# Mutational analysis of a nanobody designed against a Glycomyces 5-formyltetrahydrofolate cyclo-ligase

The target is the Glycomyces 5-formyltetrahydrofolate cyclo-ligase sequence: MHESKRAARRALLEARTAMPGAARAAADVATWKSLRDFLIEAVDEGATVAAYRPFGAEPGSALEPELPERLAVVYRVIVPVLLPDNDLAWERVSGETAQEEPGRPEPEQAGGPPRIEDAAAVIVPGLAVSHDGMRLGRGGGSYDRALARVGPGVPVVALLRDGEFGVEVPAEPHDRPVTGVITPSKGFVSLR

The starting binder is a 121-residue nanobody: QVQLQESGGGLVQAGGSLRLSCAASRSLDIVLGRNWYRQPPGMQRELVATIRGKRRTNYADSVKGRFTISRDRARNTVYLQMNSLKPEDTGVYYCNARGSDFGSRGVDDYWGQGTQVTVSS

The site combines a helical surface, including target W32, R36, D37, I40, E41, R70, V73 and V74, with an acidic loop bearing D44 and E45. Initially, binder I30, L32, F102 and V107 pack against it, R52 and K54 make hydrogen bonds, and R73 and R98 form salt bridges.

All structures and binding outcomes described here are computed, not measured. Numbering runs sequentially along each chain and follows no antibody scheme. Each variant introduces mutations into the template, the best binder so far, and is compared with it.

## 1. G33S/K54L/G106L

With G33S/K54L/G106L, predicted affinity increases, and this variant becomes the template. The new side chains explain little: S33 has no stable contact, L54 keeps the backbone hydrogen bond to target E41, and L106 only grazes target V73. Elsewhere, binder R52 and R56 gain hydrogen bonds to the backbone of target V43 and I40, respectively, while binder F102 leaves target W32, P65 and R70. A better-seated CDR2 may account for the gain.

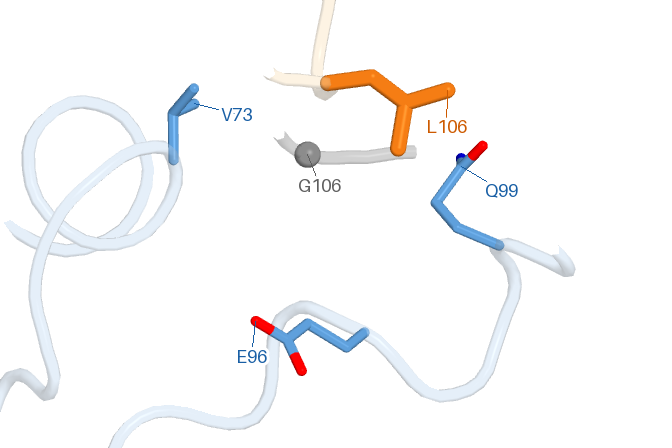
G106L near target V73, E96 and Q99, with the old side chain gray, the new one orange and target residues blue. In every panel, a dashed line is a polar contact in that particular model; the description keeps to bonds found in a majority of the models.

## 2. I30F/R56S/S100Y

Computed binding goes down sharply for I30F/R56S/S100Y. F30 extends CDR1 packing to target I40, and Y100 in CDR3 gains packing against target V73 and V74. However, S56 gives up the arginine's salt bridge to target D44 and its hydrogen bonds to the target backbone. Added aromatic surface apparently fails to compensate for these polar contacts.

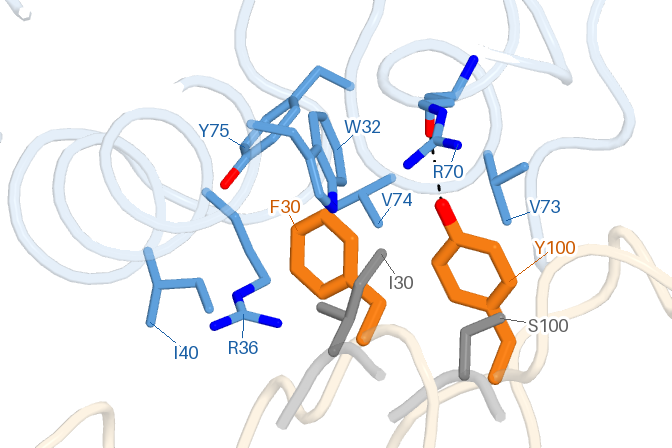
I30F and S100Y with target W32, R36, I40, R70, V73 and V74.

## 3. L54P/S100A

The L54P/S100A variant comes out far ahead in the prediction and is the new template. In CDR2, L54 offered a backbone hydrogen bond to target E41, whereas P54 packs along target E41, A42, V43 and D44. Proline cannot donate that bond, but its ring restricts the backbone and may hold the loop in a complementary shape. A100 makes no lasting contact. The pose also shifts, bringing binder V31 onto target I40 and the D29 backbone to target W32, so the gain cannot be assigned to proline alone.

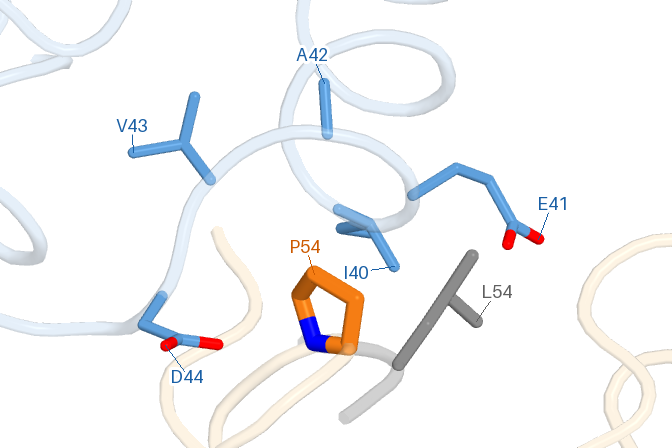
L54P beside target I40 to D44, with the old binder laid onto the new pose.

## 4. P54L/R56S

Predicted affinity falls steeply with P54L/R56S, and no reliable pose emerges. In the template, binder R56 now packs against target D44 and forms a salt bridge with E45. Serine is too short and uncharged to do the same, and the proline is removed as well, so either change could unseat CDR2.

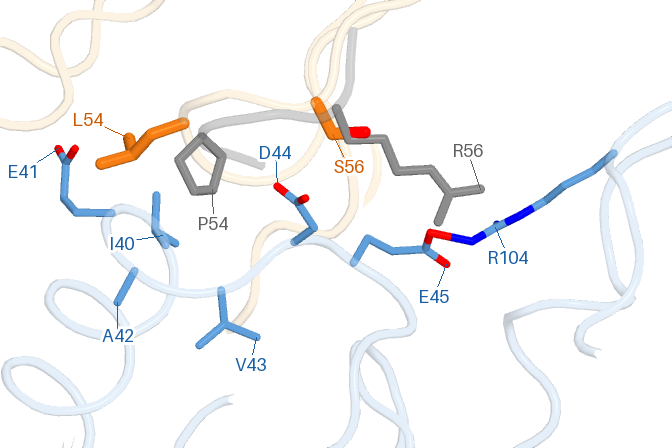
P54L and R56S near target I40 to E45 and R104, with the variant laid onto the template's pose.

## 5. L28M/R56Y/R105H

L28M/R56Y/R105H lands far behind in the prediction, without a dependable binding geometry. In the template, the L28 backbone bonds to target R36, and binder R105 rests on target P65. Tyrosine at 56 supplies bulk but no charge to pair with target E45, a plausible cost, though not separable from the other mutations.

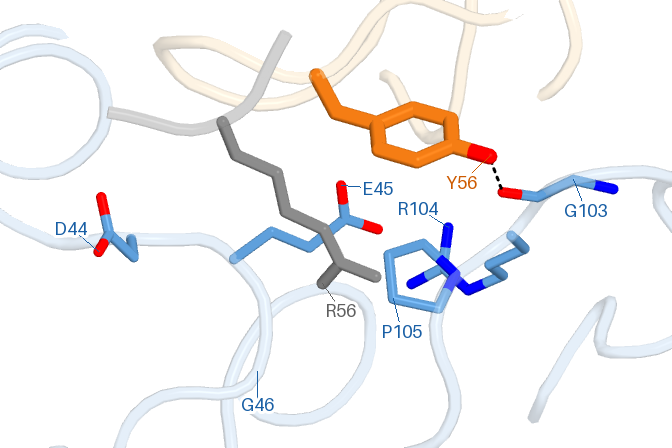
R56Y with target D44, E45, G46 and R104.

## 6. I30F/L32F/R105S

For I30F/L32F/R105S, predicted affinity decreases greatly, and the nanobody adopts another pose. F30 adds target W32 and P65 to the isoleucine's partners, R70 and V73, while binder residue 32 moves from target V74 to V73. S105 trades packing on target P65 for hydrogen bonds with target A62, E64 and R70. These new contacts do not explain the loss; the larger CDR1 rings may fit the template's orientation poorly.

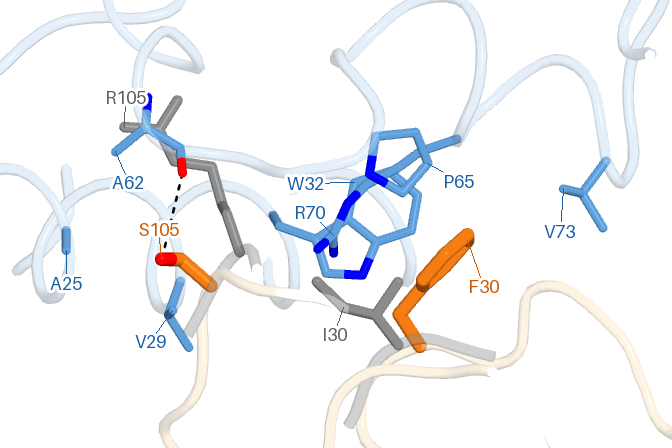
R105S and I30F near target W32, A62, P65, R70 and V73, with the old binder laid onto the new pose.

## 7. L28I/R55L/R105H

Computed binding goes down with L28I/R55L/R105H, which docks differently. I28 loses the backbone hydrogen bond to target R36, the backbone of binder residue 55 switches from target D44 to E41, and H105 leaves target P65 to brush E96. Removing arginines may weaken attraction to this acidic surface, though the changed pose obscures individual effects.

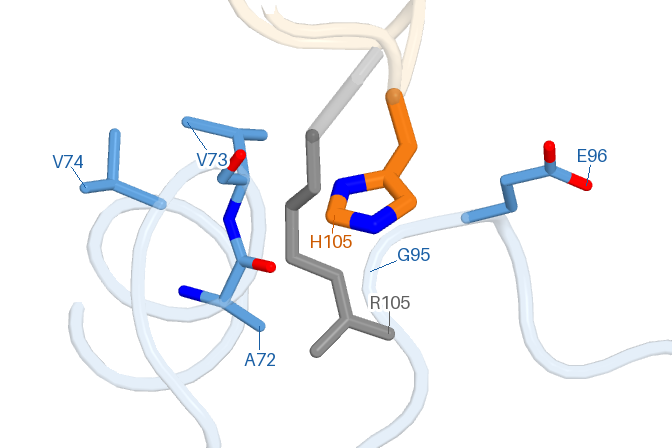
R105H near target V73, V74 and E96, with the old binder laid onto the new pose.

## 8. D29M/P54M

D29M/P54M produces a large fall in predicted affinity. In CDR1, M29 packs against target W32, P65 and R70, but forfeits the aspartate's salt bridge to R70 and side-chain hydrogen bond to W32. M54 replaces the proline's packing with a backbone bond to target E41. The pose shifts, and binder R52 loses its backbone pairing with target E45. Flexible methionine seems a poor substitute at one or both positions.

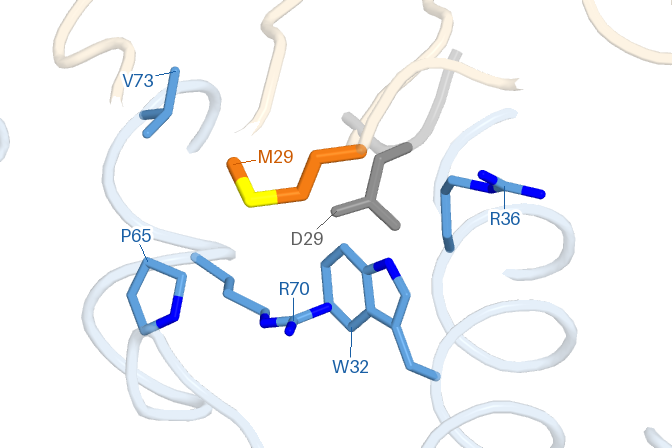
D29M among target W32, R36, P65, R70 and V73.

## 9. P54F/R56H/R105N

With P54F/R56H/R105N, computed binding drops heavily and the placement becomes uncertain. Phenylalanine is much larger than the proline lying along target E41 to D44, and mostly neutral histidine is unlikely to preserve the salt bridge to target E45. Binder R105, which packed on target P65, changes too, leaving the cause unresolved.

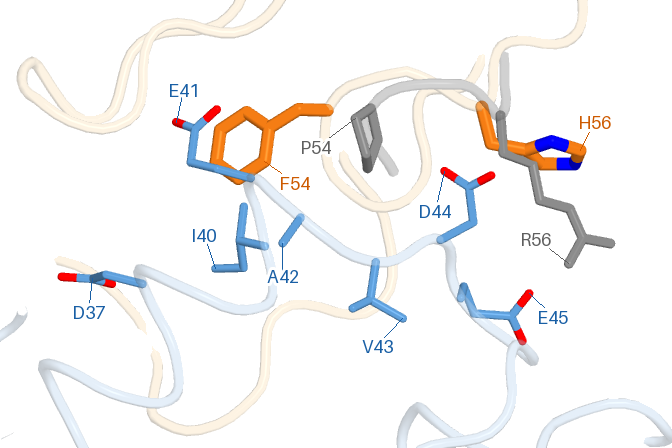
P54F and R56H beside target D37 and I40 to E45, with the variant laid onto the template's pose.

## 10. S27Q/L28E

The CDR1 pair S27Q/L28E comes out far behind in the prediction, in a different pose. S27 only skimmed target R36, while L28 bonded to it through the backbone; neither replacement holds a stable contact. Glutamate might be expected to pair with that arginine, but does not. It may instead disturb the loop or be disfavored near target D37.

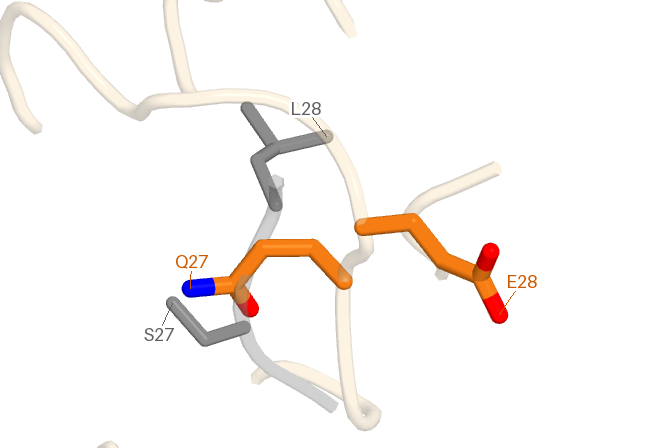
L28E and S27Q, with the old binder laid onto the new pose and no target residue close enough to draw.

## 11. L32V/R56K/R98K

Predicted affinity rises with L32V/R56K/R98K, and the variant takes over as template. The smaller V32 packs on target A98 in place of V74. K56 preserves the arginine's contacts with target D44 and E45, although it lies near the like-charged target R104, and K98 in CDR3 retains a salt bridge with target E101. Binder R105 no longer packs on target P65. Both charges survive, but these similar contacts do not reveal the source of the gain.

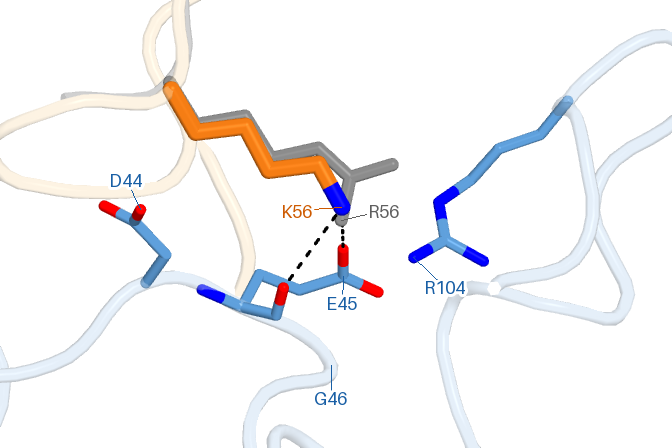
R56K with target D44, E45, G46 and R104.

## 12. V31I/K56R

V31I/K56R decreases predicted affinity. I31 touches target R36 in addition to I40, while R56 keeps the contacts with target D44 and E45 and avoids the close approach to R104. Nothing here accounts for the decline. Lysine may suit position 56 better, or isoleucine may crowd the helix.

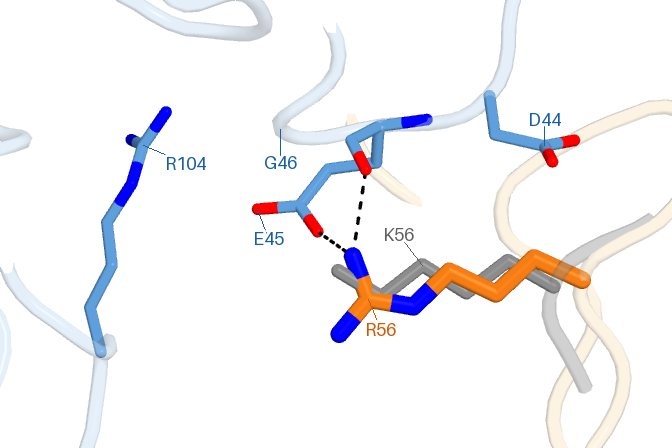
K56R with target D44, E45, G46 and R104.

## 13. S27E/R55M/R105E

Computed binding goes far down for S27E/R55M/R105E, and no pose is trustworthy. In the template, binder R55 forms a salt bridge with target D44, and binder R105 with target E64. Methionine removes the first charge and glutamate reverses the second, while E27 adds an acid at the interface edge. A more negative binder is probably ill suited to these carboxylates.

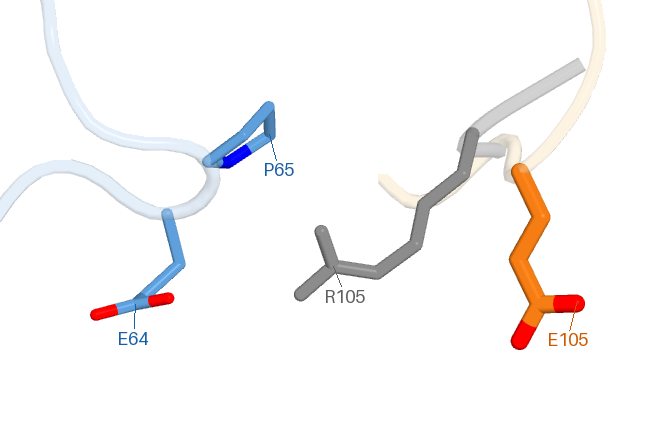
R105E beside target E64 and P65, with the variant laid onto the template's pose.

## 14. S27A/R52F/K56R

S27A/R52F/K56R trails the template by a wide margin in the prediction. A27, like serine, just grazes target R36. F52 packs on target E45, G103 and R104, but loses the arginine's backbone pairing with E45 and salt bridge to E101. Binder R56 pairs with target D44 and releases E45, and binder R55 loses its bond to target A42. The new packing apparently cannot replace this CDR2 network.

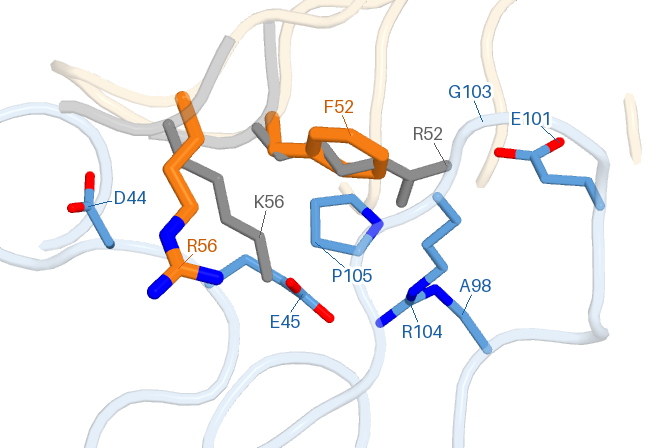
R52F and K56R with target D44, E45, E101, G103 and R104.

## 15. I30K/R52K

Under I30K/R52K, predicted affinity falls markedly, with no well-defined pose. K30 puts a positive charge where isoleucine packed against target R70 and V73, probably an unfavorable setting. K52 conserves charge but lacks the guanidinium that reached target E101. Either mutation could be responsible.

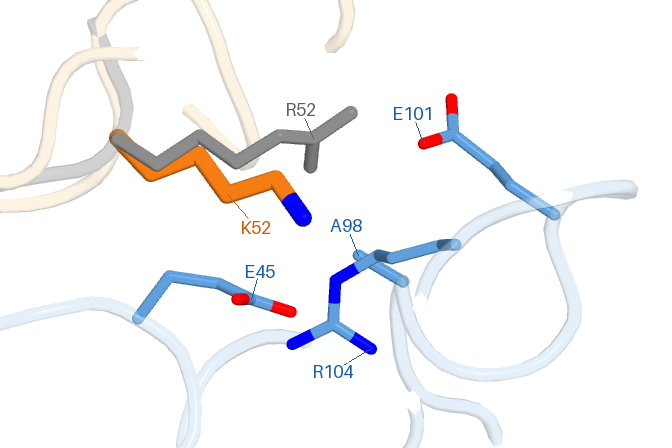
R52K near target E45, A98, E101 and R104, with the variant laid onto the template's pose.

## 16. L28G/G53R/P54N

L28G/G53R/P54N brings a large decrease in predicted affinity and leaves the docking unresolved. Binder G53 lies close to target I40 and V43 to E45, where arginine may not fit despite its complementary charge. N54 removes the proline ring, and G28 probably loosens the backbone that bonded to target R36.

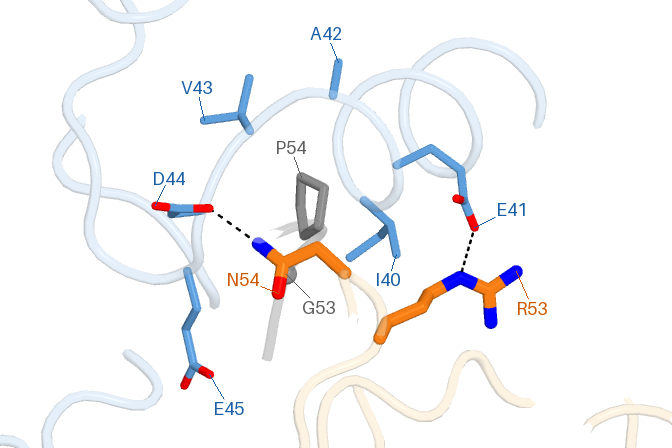
P54N and G53R alongside target I40 to E45.

## 17. L28I/D29G

Computed binding drops sharply with L28I/D29G, and the complex has no credible pose. Glycine removes the carboxylate that engaged target W32 and R70, while β-branched I28 may distort the backbone facing target R36. Together with variant 8, this suggests that D29 anchors CDR1, although it is never mutated alone.

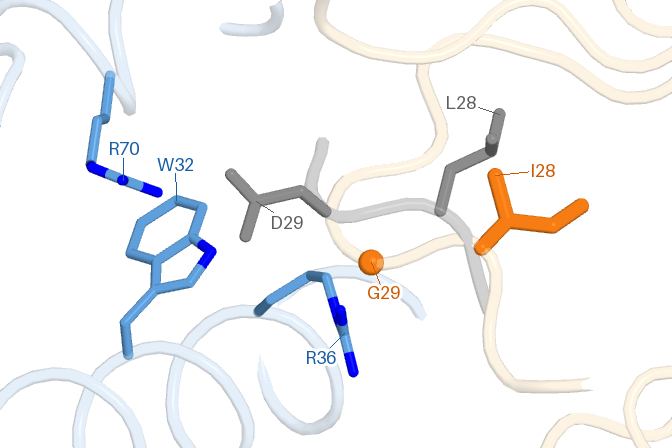
D29G and L28I near target W32, R36 and R70, with the variant laid onto the template's pose.

## The best design and the requirements of the site

Variant 11 is the best design overall, far ahead of the start in predicted affinity and with a confidently modelled interface. It carries L32V, G33S, K54P, R56K, R98K, S100A and G106L.

Its sequence is: QVQLQESGGGLVQAGGSLRLSCAASRSLDIVVSRNWYRQPPGMQRELVATIRGPRKTNYADSVKGRFTISRDRARNTVYLQMNSLKPEDTGVYYCNAKGADFGSRLVDDYWGQGTQVTVSS

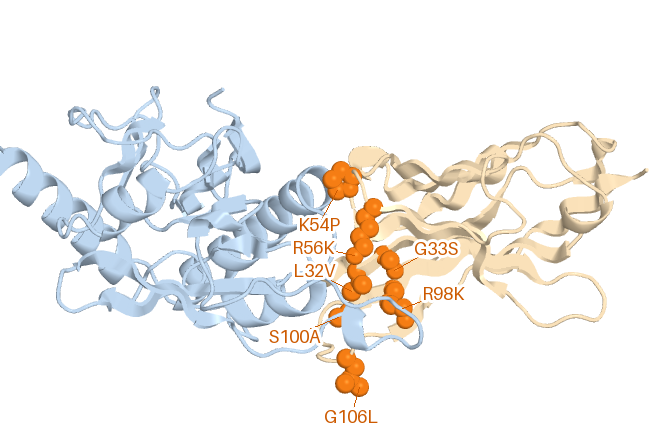
The final complex, with the target pale blue, the binder pale orange and side chains that differ from the start as orange spheres.

Because mutations always occur in groups, preferences at single positions remain inferences. The predictions favor a compact, basic CDR2 against the target's acidic loop: glycine at 53, proline at 54 lying along target E41 to D44, and R52, R55 and K56 combining backbone hydrogen bonds with salt bridges to target E101, D44 and E45, respectively. Further positive charges, binder R73, K98 and R105, meet target D37 and E41, E101, and E64, respectively.

In CDR1, the predictions favor L28 with its backbone bonded to target R36, aspartate at 29 for target W32 and R70, and modest aliphatic side chains: I30 against target R70 and V73, V31 against I40, and V32 against A98. They disfavor variants that remove or reverse the paired charges, replace the proline, alter L28, or put aromatic rings or a positive charge into CDR1's packing positions. Extra packing is not predicted to compensate for losing the polar contacts that position the loops.